Fitting a minibinder to a bacterial 4Fe-4S dicluster protein

The surface our binder covers is built from short helices and the loops beside them. One helix presents exposed hydrophobic groups and then turns acidic, while a neighbouring helix runs out into a loop. It belongs to a bacterial 4Fe-4S dicluster domain-containing protein.

Here is the target: MAANSLPGRTRRSLFRGGTAATQAAGPAAPRPPVATDAPRWGMVIDLARCIGCQSCTLACAEENGLPAGGALTSVPVREVARHGAPRLEMLPLLCNHCAEAPCIPVCPVGASVQRPDGIVLVDADACIGCGYCVQACPYDARRLDAETGTADACSFCAHRLDAGLLPACVESCTGGARIFGDLNDPVSAPNRALAGREARVLQPARRTAPQVFYFGLATAQED

And here is the starting minibinder, 65 residues long: RHEKVISILKEKAIVHERGIYTIQISPDATLLIREDGDNFRVAKLQDGEITLEKTSKEEFVERIR

This is the structural model for those sequences.
Amino acid sequence: MAANSLPGRTRRSLFRGGTAATQAAGPAAPRPPVATDAPRWGMVIDLARCIGCQSCTLACAEENGLPAGGALTSVPVREVARHGAPRLEMLPLLCNHCAEAPCIPVCPVGASVQRPDGIVLVDADACIGCGYCVQACPYDARRLDAETGTADACSFCAHRLDAGLLPACVESCTGGARIFGDLNDPVSAPNRALAGREARVLQPARRTAPQVFYFGLATAQED
Amino acid sequence: RHEKVISILKEKAIVHERGIYTIQISPDATLLIREDGDNFRVAKLQDGEITLEKTSKEEFVERIR
Repeated sequence: MAANSLPGRTRRSLFRGGTAATQAAGPAAPRPPVATDAPRWGMVIDLARCIGCQSCTLACAEENGLPAGGALTSVPVREVARHGAPRLEMLPLLCNHCAEAPCIPVCPVGASVQRPDGIVLVDADACIGCGYCVQACPYDARRLDAETGTADACSFCAHRLDAGLLPACVESCTGGARIFGDLNDPVSAPNRALAGREARVLQPARRTAPQVFYFGLATAQED
Repeated sequence: RHEKVISILKEKAIVHERGIYTIQISPDATLLIREDGDNFRVAKLQDGEITLEKTSKEEFVERIR
């Protein structure tokens, strides 16, 4: 009994993913659909459907030619509190392609940009490697590529979308947990999934207007 | 053309759309396999590291039998 009640009993510390343990969660709805010629790409991630198989991580790495440990999406396991006890949560992470992206205004050379369809990108040819956008992202979704010295992040697989294909991580998702489509289309897959369900976003206090939403996301303060 | 090879792969793998498969080799090793003509493109996650290779379909299936 005394040994089980000692403070500091080690919990599992095998978490991957930068600041997943520090990311708060809260309710959010996507901005309403806007009639326009450009899509507004978005994703809903249903955590109950994620089985942790890492197919999405591997598909991202293969599609984008990334080295080990360099995939632009990840599925870390994080510790969350539930009913006074720790629980493990598999949390698919990627760039949130924010409509109010903090990574854009901090770029001194205009390499961090947003397309009319909402995709947030880095122009590697323009990037000077200062890392300001890495520090500005509340999701740790950006990094400096060790080989090029430039910033790198998920592109929603813009090259695949421009060819009429789904992102590699979506196409390979075993449980169908990654639901992707045009948020300006009221009958798109993500909007159909959002109908009648409350979604949450990571870091709602940062007011980034993210385009990645979650079902089943536990808050760090839940106890 | 590779019907027998794909049949063997489907017995061991989670099947995705468009010729993509996932195999859990061990608790700490996972493969994602994509068809590419007479070859597979294979991404392997093991011990937190990802490696990429391309191999013939027949050679790959013999390795996983």

The structures and effects that follow come from a structural model, so they are likely but unverified predictions.

At the start, the binder lays a five-stranded sheet across this surface. Its Thr30, Leu32, Ala43, Leu45 and Ile50 gather around the target's Leu58. Its Arg34 and Arg41 pair with the target's Glu62, and its Arg18 with the target's Glu171. Every edit is to the binder, and each variant is made from, and compared with, the best design so far.

We begin with Gln24Phe and Arg41Lys together, and predicted binding is greatly improved. On the second strand, Gln24 only grazes the target's Cys53, and phenylalanine makes no lasting contact. On the fourth, lysine keeps arginine's salt bridge to the target's Glu62. The larger change lies elsewhere, as the binder settles into a different position. Its Arg18 gives up the salt bridge to Glu171, now lying against the target's Ser172 and hydrogen bonding to the backbone of Cys173. The binder's Ile20 gains a backbone hydrogen bond to Glu171, while its Ile14 loses the target's Thr174 and its His16 loses Ser172. This reseating may explain the gain, but we cannot credit either edit alone. Both are carried forward.

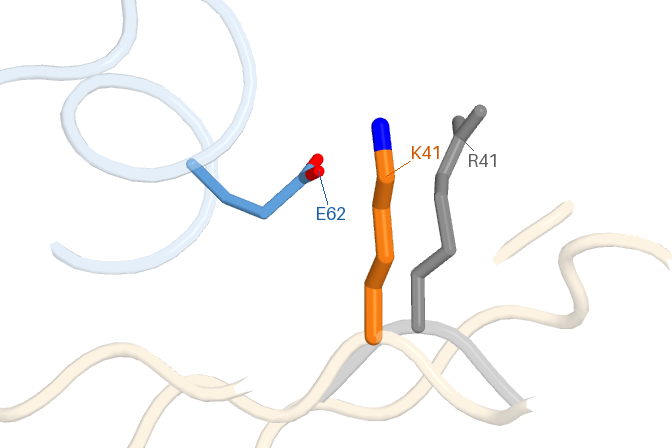
Arg41Lys beside the target's Glu62, with the old side chain in gray, the new one in orange and target residues in blue. These views use one predicted model apiece and draw its polar contacts as dashes; a bond that most other predictions lack is treated as absent in the text.

Next is Gly19Lys, and the modelled interaction gets much weaker. Gly19, in the loop after the first strand, just brushes the target's Glu171. Lysine makes a backbone hydrogen bond to that residue, while the binder's Leu32 loses touch with the target's Ser55. These contacts hardly account for so large a loss. Glycine can adopt backbone angles that other residues find costly, and this loop may need that freedom. Gly19 stays.

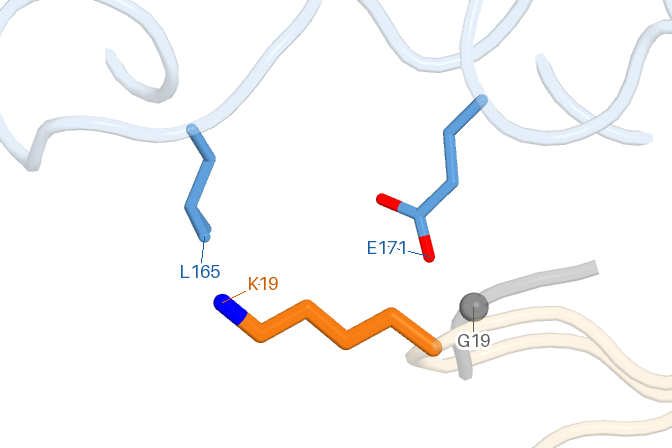
Gly19Lys with the target's Leu165 and Glu171.

With Arg18Lys, predicted binding is essentially unchanged. Arginine, on the first strand, hydrogen bonds to the backbone of the target's Glu171 and Cys173. Lysine keeps the bond to Cys173 and still rests against Ser172 and Thr174, though the bond to Glu171 goes, as does the contact between the binder's Leu32 and the target's Ser55. Another long, positive hydrogen bond donor seems able to do the job. With nothing gained, we keep arginine.

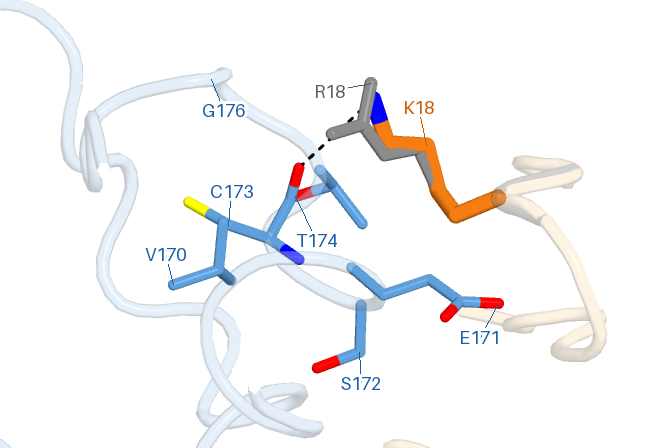
Arg18Lys with the target's Val170 through Thr174, and Gly176.

The next variant pairs Arg18Glu with Asp47Trp. Predicted affinity falls sharply, and the model can no longer place the binder reliably. Glutamate cannot donate the hydrogen bonds that arginine offers the target's backbone, and it would bring negative charge close to the target's Glu171. That is a plausible cause. Asp47 sits in a loop without any persistent target contact, but a bulky tryptophan could disturb that loop, so the blame remains uncertain. Neither edit is kept.

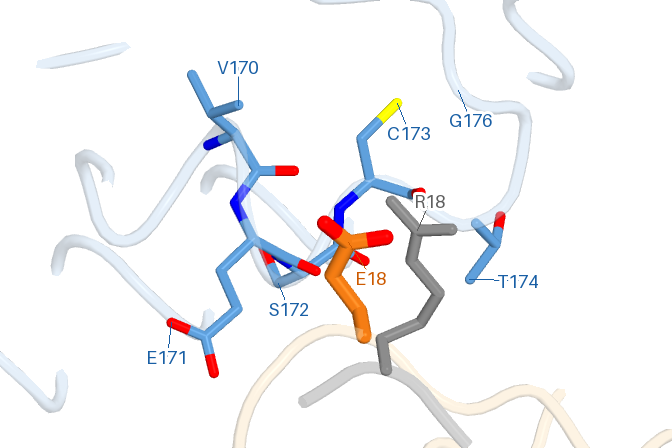
Arg18Glu, laid onto the earlier design's pose, with the target's Val170 through Thr174, and Gly176.

Combining Arg18Lys with Glu49Lys leaves the modelled interaction about as strong as in the best design so far. Lys18 again bonds to the backbone of the target's Cys173 and lies along Ser172 and Thr174. Position 49, on the fifth strand, holds no regular contact with either side chain, which probably explains why reversing its charge adds nothing to Arg18Lys alone. We set both aside.

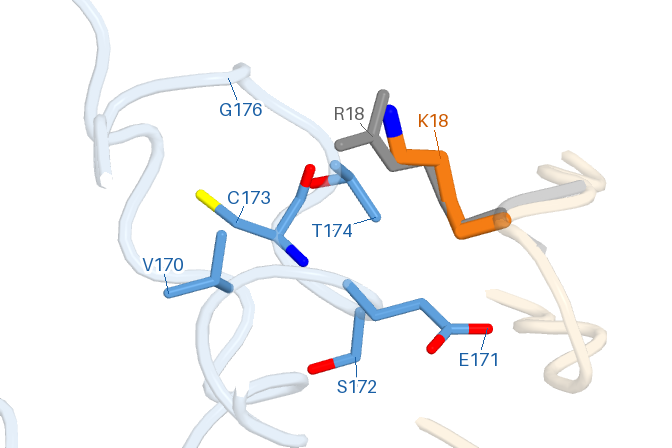
Arg18Lys in the paired variant, with the target's Val170 through Thr174, and Gly176.

Now take Lys41Asn, for which predicted affinity holds level. The salt bridge to the target's Glu62 becomes a hydrogen bond from a neutral amide. Nearby, the binder's Arg34 loses its close fit against Glu62 and its salt bridge to Glu63. Position 41 apparently does not require a positive charge, at least when it still offers a polar partner to the acid. Lysine remains.

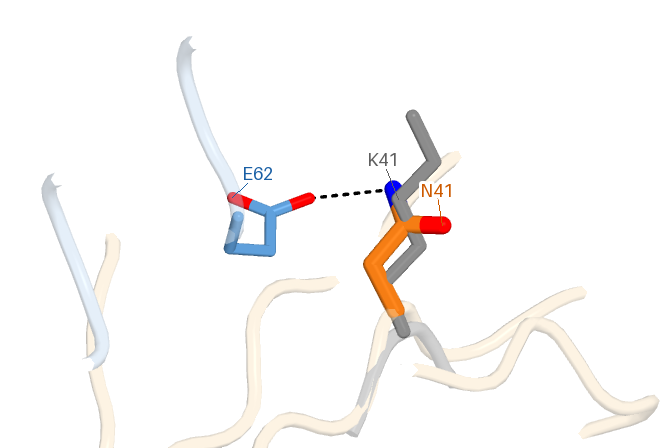
Lys41Asn beside the target's Glu62.

Lys41His makes no real difference to predicted binding. Histidine also trades the salt bridge for a hydrogen bond while staying against the target's Glu62, and the binder's Arg34 again lets go of Glu63. Side chains of quite different shapes serve here, which suggests a forgiving position. We continue with lysine.

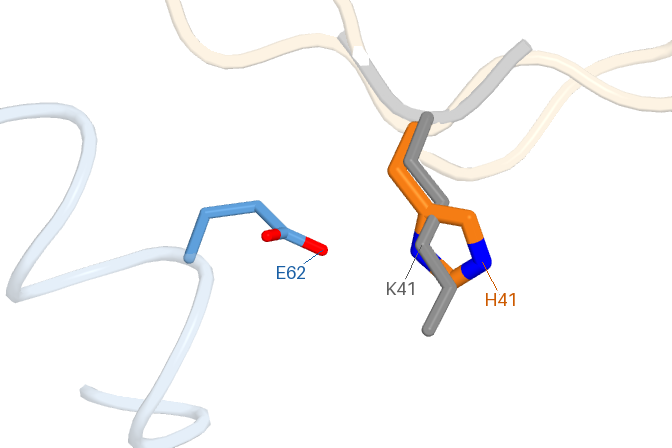
Lys41His beside the target's Glu62.

On the second strand we try Ile23Val, and predicted binding is about the same. Isoleucine touches the target's Ser55, Ser172 and Thr174, bridging the two parts of the site. Valine, one carbon shorter, gives up Ser172, while the binder's Tyr21 picks up the target's Ala168. The loss and the gain may cancel. Ile23 is retained.

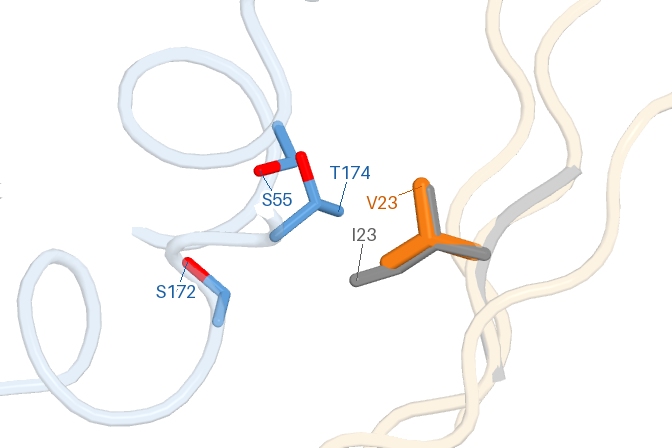
Ile23Val with the target's Ser55, Ser172 and Thr174.

On the fifth strand comes Ile50Val, and predicted affinity rises. In the best design so far, isoleucine meets only the target's Leu58. Valine keeps that contact and also reaches Leu14, Ala68 and Gly69. The binder's Leu52 exchanges the target's Glu62 for Ala68, and its Ile25 comes to rest on Thr174. How does a smaller side chain touch more? Probably it lets this edge of the sheet sit closer to the target, while its branched shape still suits a strand. Val50 joins Phe24 and Lys41 in the best design so far.

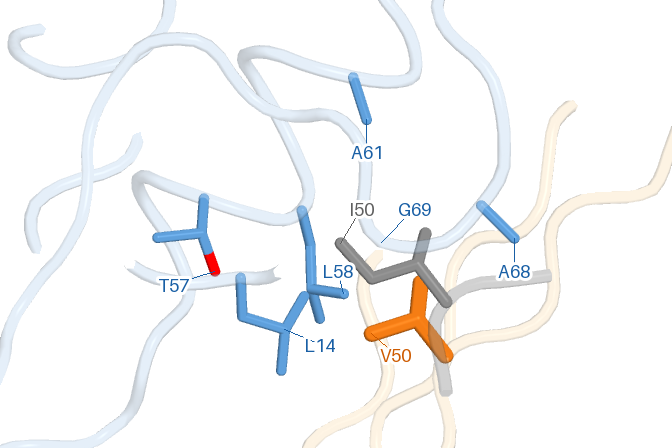
Ile50Val with the target's Leu14, Thr57, Leu58, Ala61, Ala68 and Gly69.

With Ile20Tyr, the modelled interaction gets weaker. This loop residue hydrogen bonds to the target's Glu171 through its backbone. Tyrosine preserves that bond and adds a contact with the target's Leu165, so the contacts do not explain the decline. Touching more of the target is no guarantee of a better design, and we stay with isoleucine.

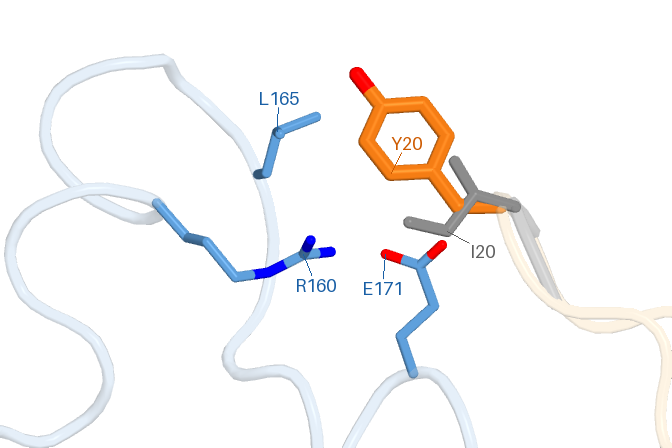
Ile20Tyr with the target's Arg160, Leu165 and Glu171.

Arg18Leu and Tyr21Asn arrive together. Predicted binding is greatly reduced, with no trustworthy arrangement of the complex. Leucine has no way to replace arginine's hydrogen bonds to the target's backbone at Glu171 and Cys173. Tyr21, on the second strand, spans the target's Ala59, Glu171 and Ser172, a surface that a small asparagine would struggle to cover. Either loss could be responsible, and both edits are dropped.

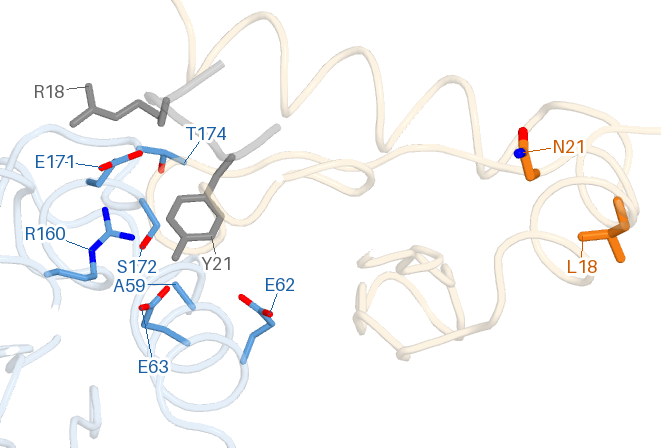
Arg18Leu and Tyr21Asn, laid onto the earlier design's pose, with the target's Ala59, Glu62, Glu63, Arg160, Glu171, Ser172 and Thr174.

Then we have Ala43Thr with Asp47Leu. Predicted affinity drops steeply, and the binder's placement becomes uncertain. Ala43, on the fourth strand, sits directly against the target's Leu58, where a branched, polar threonine may not fit. Asp47 has no lasting contact to lose, yet aspartate often stabilizes turns. Both variants that make it hydrophobic fare poorly, each alongside another edit, so its role stays unresolved. Neither edit goes forward.

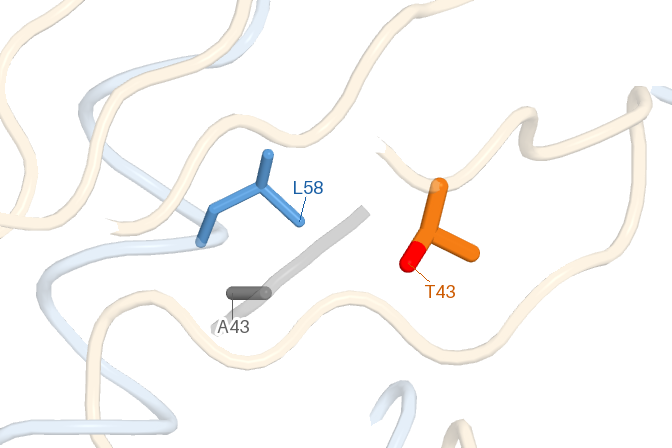
Ala43Thr, laid onto the earlier design's pose, beside the target's Leu58.

Thr30Met, on its own, makes the modelled interaction far weaker and leaves no dependable binding position. Threonine, on the third strand, does two jobs, hydrogen bonding to the backbone of the target's Cys53 and nestling against Leu58. Methionine lacks the hydroxyl and is longer, so it likely forfeits the bond and crowds the site. Thr30 stays.

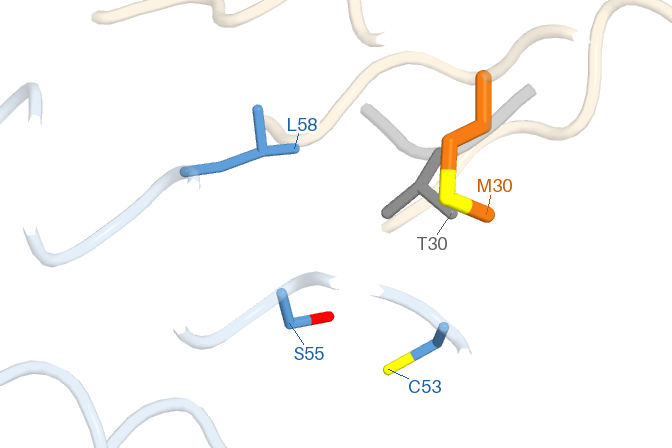
Thr30Met, laid onto the earlier design's pose, with the target's Cys53, Ser55 and Leu58.

For Arg18Tyr, predicted binding is sharply reduced. The ring lies against the target's Ala59, Glu171 and Ser172, without arginine's hydrogen bonds to the backbone, and the binder moves. Its Tyr21 leaves Ala59 and Glu171 for Glu62, and its Ile20 loses the backbone bond to Glu171. The binder's His16 gains a bond to Glu171 and a contact with Ser172, evidently too little compensation. The new ring seems to take over Tyr21's place. Across all the edits at position 18, only lysine matches arginine, which points to a need for a flexible, positive donor. We keep Arg18.

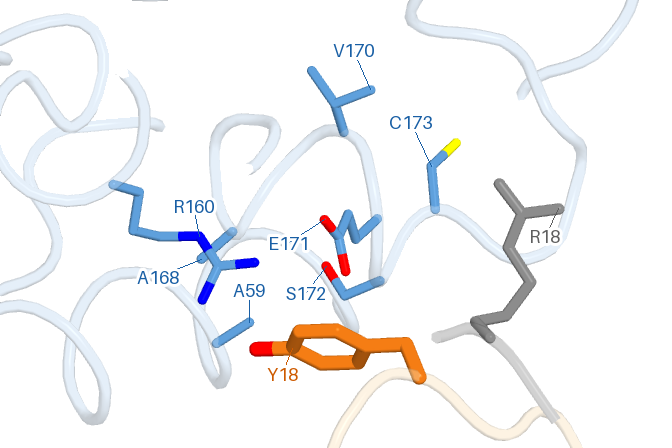
Arg18Tyr with the target's Ala59, Arg160, Ala168 and Val170 through Cys173.

Gly19Ser comes paired with Leu32Phe. Predicted affinity falls a long way, and the model settles on no convincing complex. Leu32, on the third strand, fits against the target's Ser55, Leu58 and Ala59, where a rigid ring might be too large. Gly19 only skims the target's Glu171, but serine, like lysine earlier, would restrict the loop. We cannot separate the two effects, and neither edit is kept.

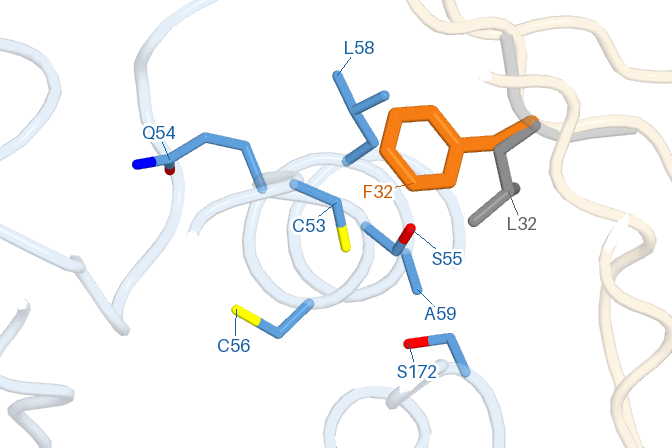
Leu32Phe, laid onto the earlier design's pose, with the target's Cys53 through Cys56, Leu58, Ala59 and Ser172.

That was the last variant. The best design overall carries Gln24Phe, Arg41Lys and Ile50Val. Its predicted binding is greatly improved over the start, and the model is confident of its interface.

Here is its sequence: RHEKVISILKEKAIVHERGIYTIFISPDATLLIREDGDNFKVAKLQDGEVTLEKTSKEEFVERIR

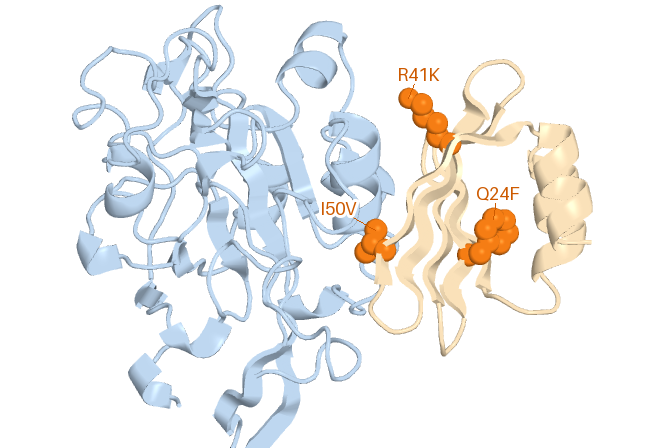
The whole final complex, with the target in pale blue, the binder in pale orange and the side chains that differ from the start as orange spheres.

So what does this target want? Around its Leu58, the predictions favor compact, closely fitting binder side chains: threonine at 30 with its hydrogen bond, valine at 50, and the existing Leu32, Ala43 and Leu45. Along its stretch from Glu171 to Thr174, they favor arginine or lysine at binder position 18 to bond to the backbone, glycine at 19 and isoleucine at 20, supported by Tyr21 and by isoleucine or valine at 23. Opposite its acidic Glu62 and Glu63, the binder offers Arg34 and a polar partner at 41, where lysine, asparagine and histidine serve about equally.

The predictions argue against methionine at 30, lysine at 19 and tyrosine at 18 or 20. With less certainty, because those edits came in pairs, they also discourage an acid or leucine at 18, a smaller residue at 21, extra bulk at 32 or 43, and hydrophobic residues at 47.